# Interface review of a minibinder against stringent starvation protein B

The target is stringent starvation protein B from Rhodospirillales.

Target sequence: MPRQSLPYEQWLDEGLRGVIRRALSYAAEHGLPGQHHFYISFATAAADVEVPPEVRARYPSEMTIVLQHQFWDLVVEEDAFAVTLKFQGRSNRLKVPFAAVTAFGDPSVNFGLQLRTALRQRDADARNLAEEAATPSAEDGGTTAKAAAAGGKAQPAGQVIALDTFRKK

Starting binder sequence: SLKKLFKKIFLSLQESKKNGDEGIINDSEAIKELIDLLSKGKIKGYSEIFKFIFDDYEKTEEQFDEYFEKFEKKQ

Backbone model:
């Protein structure tokens, strides 16, 4: 494999996701011990994140959830976790890939993790959304080439829909 | 400042308790800044402030200001 440099930062993030997965697995099996509570930030625009449409409309790029007193049906899979939380007057089922997690913290024991490559990807996605909102021309979107705007294989399939969902809802 | 950060988190948590929004914090940026500081070891000696902030009992902004003033004098 002809790499220009070894991707240590990416490998570190992968290892740190293992710590997060282990903490969540413990909570799913045993509950939270003592005064432990988790703050988990994730990029809602990331691939395979599942949140209700109303939640995505309010938190289109990132949100932070709290696992402390009122969470249910925490399920931890190899690559994702799912949990039910009560907010906005309803139960909300979320499924979050570990790859989408940008930060994890447990202030009860002064513990915190930042996932550097995930944070960079979130920042890049936020910049792209801002540029798309500011750009008046559909010139590139007119070809498609419209892969960026709406075309089938487009990573941006959600971008066009997200803008309309964000605004039209 | 650390006081501003802790106060933002405190007020956000009090609002969530009042509104029944237990599963989310509406000031994501403040929490992420806290986590960043925790991950870098830059918040040493603040365990008591965390107990105050994350207590289950509702507290007022004035109670936070009074508590934090006393806390700073001990630092």
């Amino acid at each position: 494999m002809p790499r220009q440099s070894l991707p240590y930062e990416q490998w570190l993030d992968e290892g740190l996701r293992g710590v997060i997965r282990r903490a969540l697995s413990y909570a799913a099996e045993h509950g939270l011990p003592g005064q432990h509570h988790f703050y988990i930030s994730f990029a809602t625009a990331a691939a395979d994140v599942e949140v209700p449409p109303e939640v995505r409309a309010r938190y289109p790029s990132e949100m932070t959830i709290v696992l402390q007193h009122q969470f249910w049906d925490l399920v931890v899979e190899e690559d994702a976790f799912a949990v039910t939380l009560k907010f906005q007057g309803r139960s909300n089922r979320l499924k979050v890939p570990f790859a989408a997690v940008t930060a994890f913290g447990d202030p009860s024991v002064n513990f915190g993790l930042q996932l550097r490559t995930a944070l960079r990807q979130r920042d890049a996605d936020a910049r792209n959304l801002a540029e798309e909102a500011a750009t008046p021309s559909a010139e590139d979107g007119g070809t498609t080439a419209k892969a960026a705007a709406a075309g089938g294989k487009a990573q941006p399939a959600g971008q066009v829909i997200a803008l309309d969902t964000f605004r039209k809802k | 400042s650390l006081k501003k950060l802790f106060k933002k988190i405190f007020l956000s948590l009090q609002e969530s308790k009042k509104n029944g929004d237990e599963g989310i914090i509406n000031d994501s940026e403040a929490i992420k800044e806290l986590i960043d500081l925790l991950s870098k070891g830059k918040i040493k000696g603040y365990s008591e402030i965390f107990k105050f902030i994350f207590d289950d009992y509702e507290k007022t902004e004035e109670q936070f200001d009074e508590y934090f003033e006393k806390f700073e004098k001990k630092q």

None of these binders was made or assayed, and all structures and binding effects are predictions.

## Binder helix 2 and the loop before it

Trial 1 changed leucine 38 to glutamate, and predicted affinity decreased sharply. From helix 2, the leucine had rested against the target's Pro107, Asn110 and Phe111. The variant could not be placed reliably, but a charge probably suits this largely nonpolar patch poorly. The starting design remained the current lead.

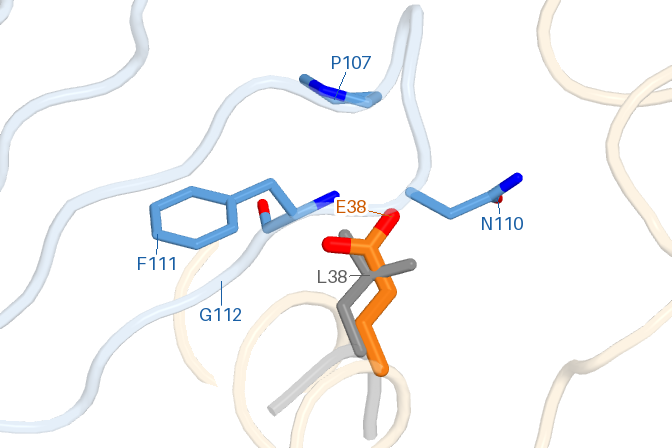
Leucine 38 to glutamate, laid onto the earlier pose, with the old side chain gray, the new one orange and target residues Pro107, Asn110 and Phe111 blue. Each close-up shows one of several predicted models, with close polar atoms joined by dashes; the text follows the consensus of the predictions, so the two can differ.

In trial 2, changing glycine 23 to leucine decreased predicted affinity. This loop glycine had made a backbone hydrogen bond with the target's Val66. No dependable pose emerged for the variant; a side chain may crowd that pairing or restrict the loop's shape.

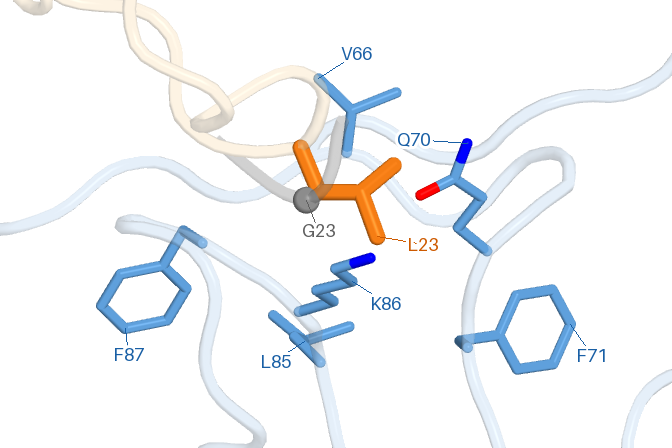
Glycine 23 to leucine, near target Val66, Gln70 and Phe87.

Trial 3 changed isoleucine 35 to valine, and predicted affinity decreased. The isoleucine had covered the target's Ala103, Phe104, Gly105 and Gly112. Valine may give up some packing while offering nothing in return, though its pose was too uncertain to confirm this.

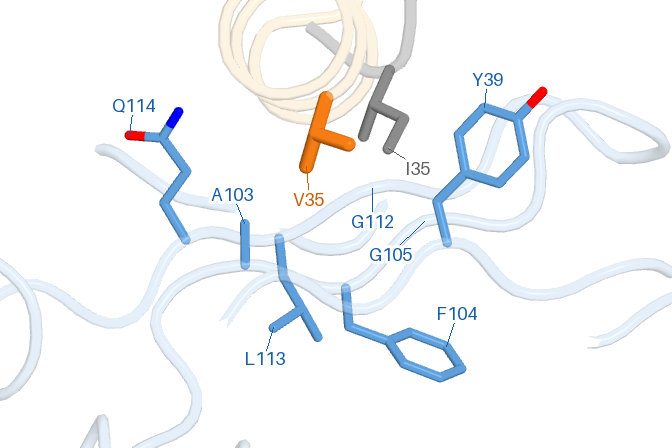
Isoleucine 35 to valine, near target Tyr39, Ala103 and Gly112.

Trial 4 changed lysine 32 to asparagine. Predicted affinity increased greatly, and this variant became the current lead. The lysine had formed a salt bridge with the target's Glu62 but also lay near its positively charged Arg122. Asparagine instead hydrogen-bonded to the target's Ser41 and Glu62. Those bonds and the relief from repulsion plausibly helped in this pose, even as the binder's Asp56 lost a hydrogen bond to target His69.

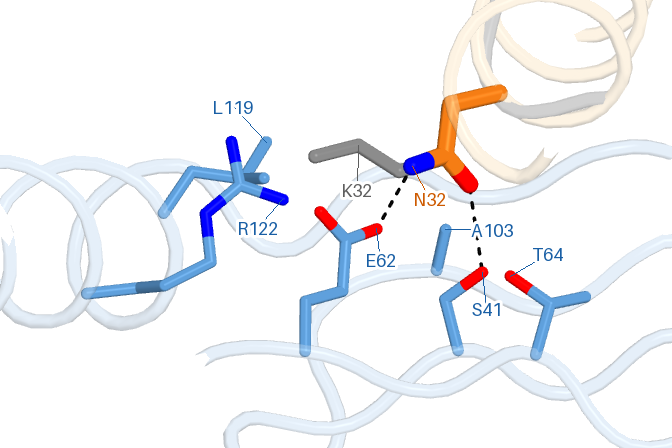
Lysine 32 to asparagine, with target Ser41, Glu62 and Arg122.

Trial 5 combined serine 28 to threonine with isoleucine 35 to threonine. Predicted affinity increased, and both changes joined Asn32 in the current lead. Position 28 switched its hydrogen bonding from the target's Thr64 to Glu62. The binder's Thr35 hydrogen-bonded to target Tyr39 and nestled against that ring, Ala103, Gly112, Leu113 and Gln114. The pose shifted, bringing the binder's Leu34 onto the same tyrosine and costing its Asn32 the bond to target Ser41. Threonine is about the size of valine, so its hydroxyl may matter at position 35, but neither change was tried alone.

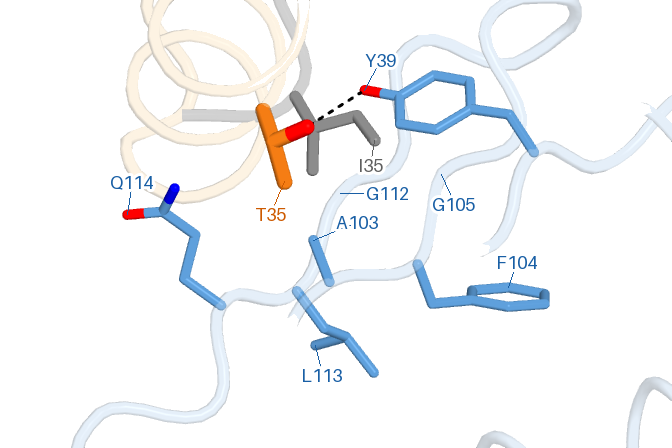
Isoleucine 35 to threonine, among target Tyr39, Ala103, Gly112 and Gln114.

Trial 6 paired glutamine 14 to lysine with asparagine 32 to lysine, leaving predicted affinity about the same. Position 14, in helix 1, had no lasting target contact in either form. Position 32 kept a backbone hydrogen bond to the target's Gln114, although lysine again approached its Arg122. Neither change was kept.

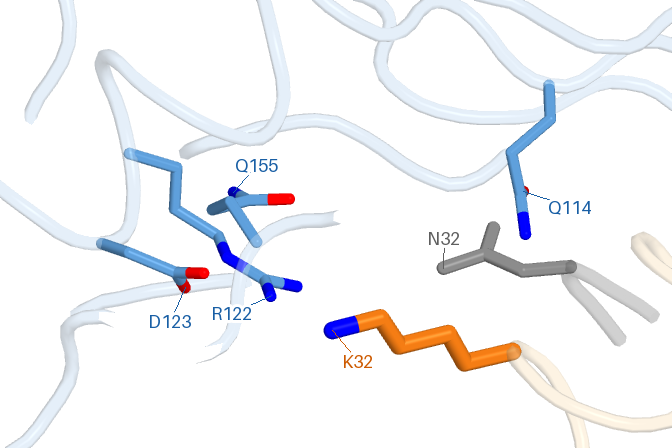
Asparagine 32 to lysine, near target Gln114 and Arg122.

Trial 7 changed asparagine 32 to lysine alone. Predicted affinity was essentially unchanged, and the current lead kept asparagine. In a shifted pose, lysine retained the backbone bond and regained the salt bridge to target Glu62, perhaps offsetting repulsion from target Arg122. Asparagine's earlier advantage thus seemed to depend on the setting before the two threonines arrived.

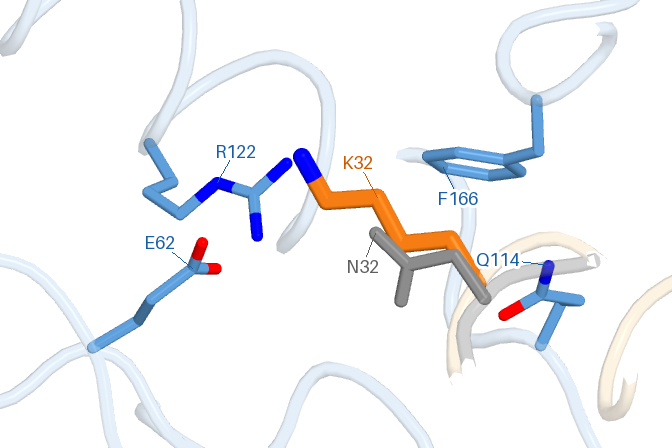
Asparagine 32 to lysine, with target Glu62, Gln114 and Arg122.

## The flanking helices and connecting loops

Trial 8 changed leucine 13 to tryptophan and glycine 23 to tryptophan, with a large decrease in predicted affinity. The binder's Trp13 leaned on target Val66, while its Trp23 kept the backbone bond and reached the target's His69 and Gln70. However, the binder moved, and its Phe54 came away from target Val66 and Pro107. The added bulk may have displaced more useful packing, though the two changes cannot be separated.

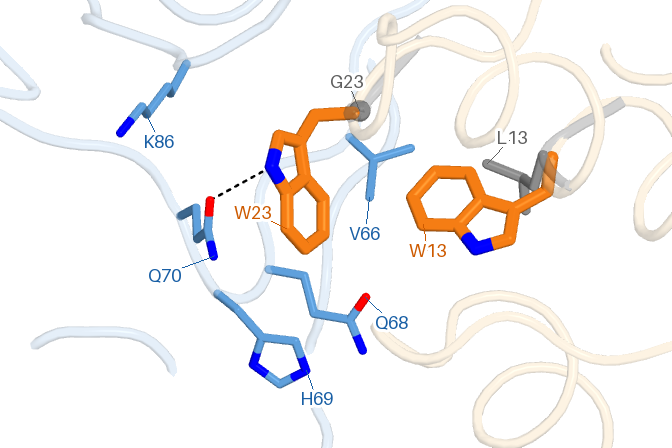
Leucine 13 and glycine 23 to tryptophan, near target Val66, His69 and Gln70, with the old binder laid onto the new pose.

In trial 9, phenylalanine 50 to isoleucine and phenylalanine 54 to asparagine together decreased predicted affinity steeply. Both sit in helix 3. Position 50 still touched the target's Pro107. The ring at 54 had spanned target His37, Val66 and Pro107, whereas asparagine kept only His37 and added a hydrogen bond to target Tyr39. Lost aromatic surface is a likely cause, although the pose also shifted and the binder's Asp21 lost its salt bridge to target Arg58.

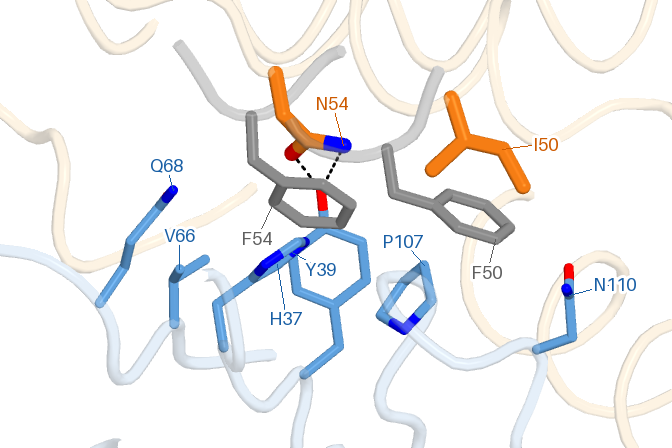
Phenylalanine 50 to isoleucine and phenylalanine 54 to asparagine, with target His37, Tyr39, Val66 and Pro107.

Trial 10 changed lysine 44 to valine, and predicted affinity held steady. Either residue at this loop position only grazed the target's Asn110, so there was probably little to gain or lose. The change was not carried forward.

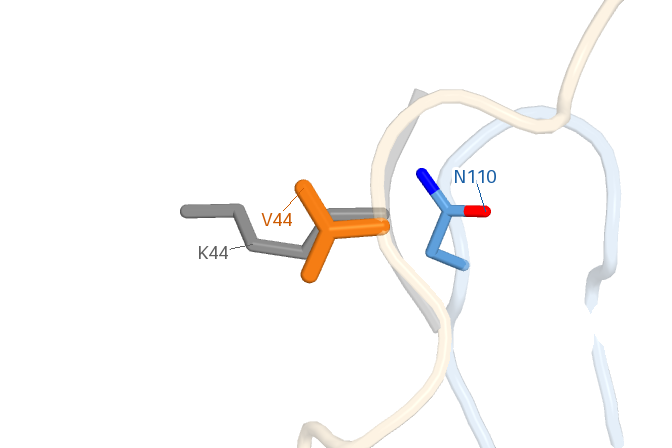
Lysine 44 to valine, beside target Asn110.

Trial 11 combined leucine 34 to alanine with tyrosine 46 to arginine. Predicted affinity decreased sharply. Alanine lost the leucine's contact with target Tyr39, and in the shifted pose the binder's Thr35 also stopped packing against that ring. Loop position 46 barely reached the target's Asn110 either way. The contacts point toward position 34, but an effect of the arginine cannot be excluded.

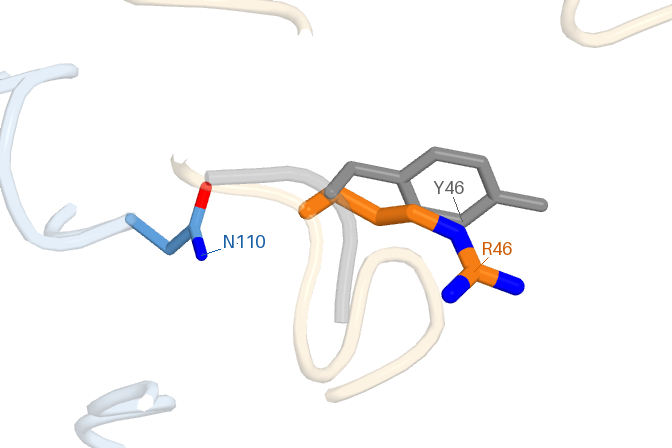
Tyrosine 46 to arginine, near target Asn110, with the old binder laid onto the new pose.

## Around the target's Tyr39, Gln88 and Asn110

Changing threonine 35 to glutamine in trial 12 greatly decreased predicted affinity. Glutamine hydrogen-bonded to the target's Ser41 and the backbone of its Tyr39 and Gly105, but of threonine's packing partners only Ala103 remained. The binder shifted, and its Asp21 lost the salt bridge to target Arg58. The longer polar side chain seemed to fit poorly despite its new bonds.

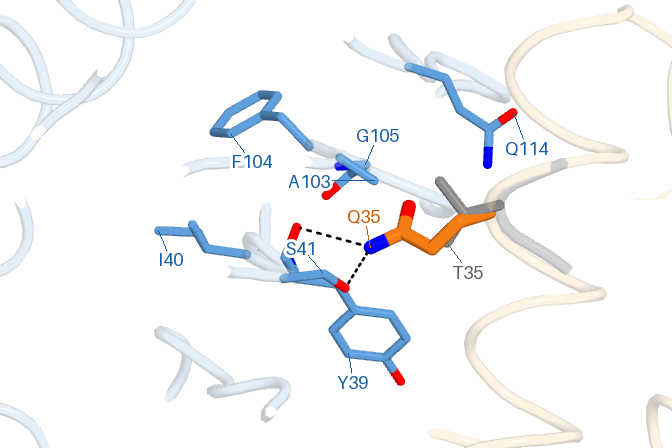
Threonine 35 to glutamine, near target Tyr39, Ser41, Ala103 and Gly105, with the old binder laid onto the new pose.

Trial 13 changed glutamate 22 to glutamine and glycine 45 to tyrosine, and predicted affinity decreased. Of these loop positions, 22 went from glancing contacts to a hydrogen bond with target Gln70, while 45 still only brushed target Asn110. The binder's Ser47 lost its hydrogen bond to the backbone of target Ser108. Replacing the glycine may have strained its loop, though neither change was isolated.

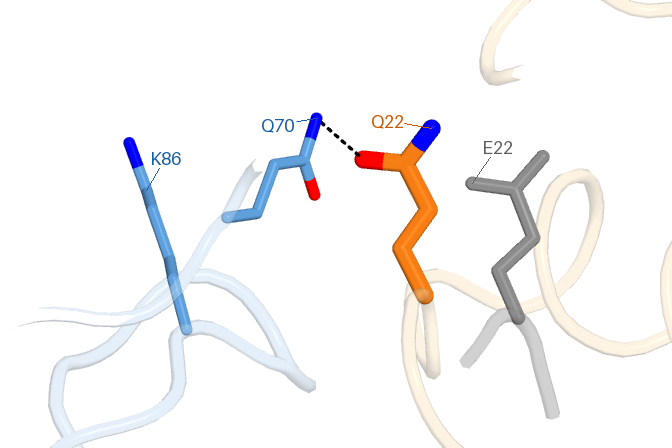
Glutamate 22 to glutamine, with target Gln70 and Lys86.

Trial 14, glycine 20 to leucine, brought a large decrease in predicted affinity. The loop glycine had paired backbone to backbone with the target's Gln88. The variant docked differently, with leucine against target Arg167. Glycine can adopt backbone angles that are unfavorable for other residues, and this turn may need them.

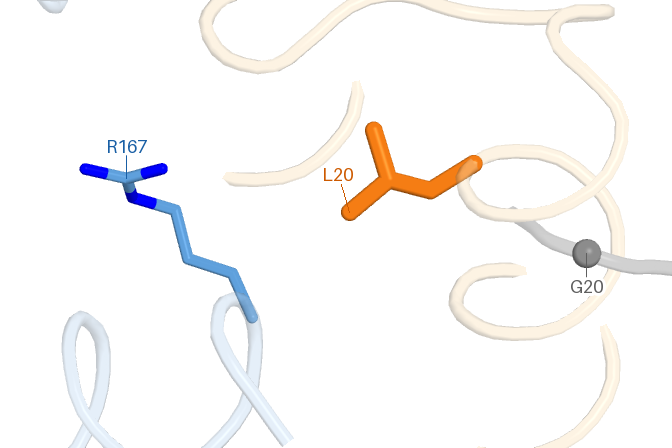
Glycine 20 to leucine, near target Arg167, with the old binder laid onto the new pose.

When trial 15 changed isoleucine 31 to methionine, predicted affinity decreased. This helix 2 position kept its contact with the target's Tyr39 and added one with Thr64. The pose shifted, however, and the binder's Asn19 and Gly20 lost their backbone bonds to target Gln88. The shorter, branched isoleucine may hold the helix and loop in better register.

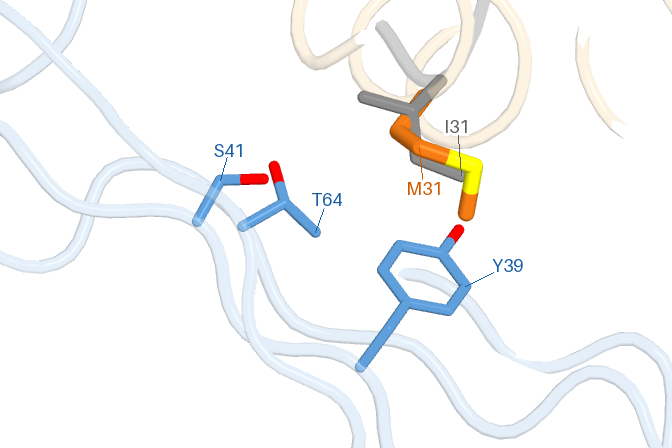
Isoleucine 31 to methionine, with target Tyr39, Ser41 and Thr64.

Trial 16 paired glutamate 29 to tyrosine with isoleucine 43 to leucine, which decreased predicted affinity. Before and after, position 29 in helix 2 had no stable target contact, and loop position 43 merely skimmed target Asn110. These contacts do not explain the result. The effect may have been indirect, since the binder's Leu38 left target Gly112 and its Ser47 lost the bond to target Ser108.

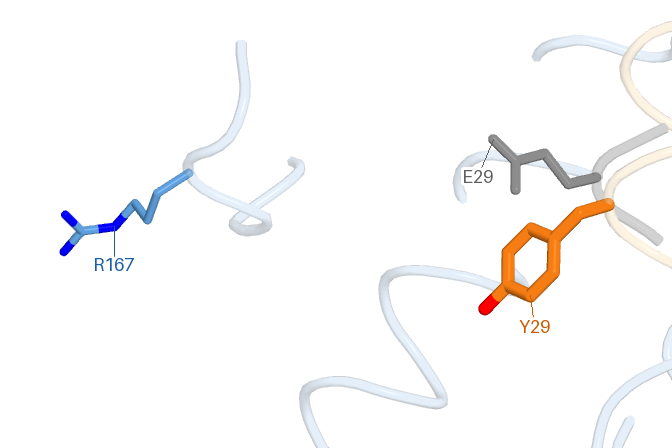
Glutamate 29 to tyrosine, with target Arg167.

Trial 17 changed leucine 34 to lysine, and predicted affinity decreased steeply. The leucine had lain against the target's Tyr39, and the variant yielded no trustworthy pose. Together with trial 11, this suggested a need for a sizeable nonpolar side chain here.

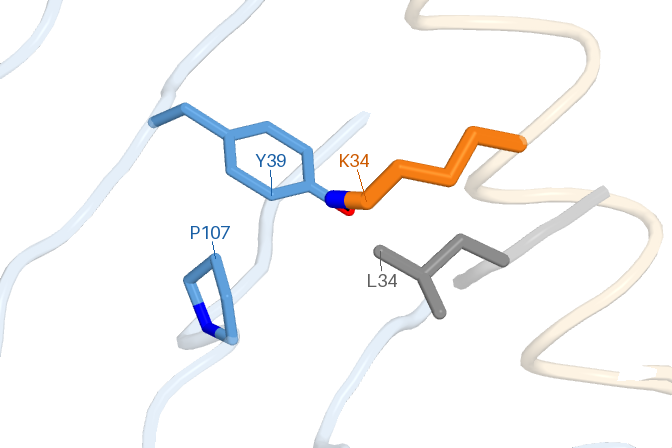
Leucine 34 to lysine, near target Tyr39 and Pro107.

## The whole interface

The best design came from trial 5, with predicted affinity greatly increased over the start. It carried serine 28 to threonine, lysine 32 to asparagine and isoleucine 35 to threonine.

Final binder sequence: SLKKLFKKIFLSLQESKKNGDEGIINDTEAINELTDLLSKGKIKGYSEIFKFIFDDYEKTEEQFDEYFEKFEKKQ

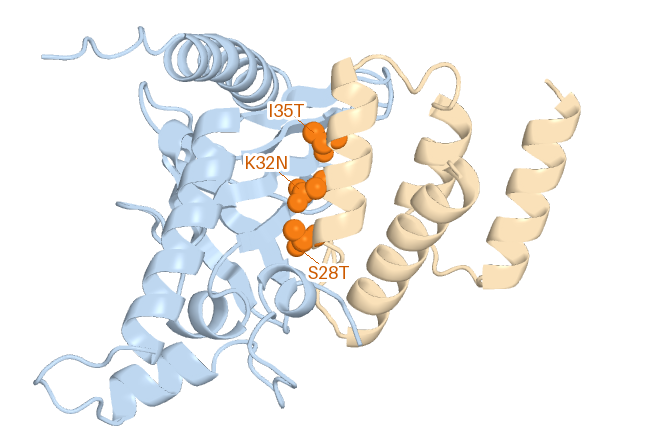
The final complex, with the target pale blue, the binder pale orange and the side chains that differ from the start as orange spheres.

The predictions favor a helix 2 that surrounds the target's Tyr39 with nonpolar Ile31 and Leu34 and a compact, hydrogen-bonding Thr35, accompanied by Thr28 against target Glu62. Neutral Asn32 suits the binder, although lysine did about as well once both threonines were present. The binder's Leu38 supplies nonpolar packing on target Phe111, and its aromatic Phe50 and Phe54 cover target Pro107, with Phe54 also reaching His37 and Val66.

In the binder's first loop, the predictions favor glycine at 20 and 23, backbone pairing with the target's Gln88, Val66 and Thr64, and an acidic Asp21 facing target Arg58. They disfavor charge at binder positions 34 and 38, bulk in place of those glycines, methionine at 31, and valine or glutamine at 35. Changes at weakly contacting positions brought no predicted gain, and new hydrogen bonds often failed to compensate when established packing was lost.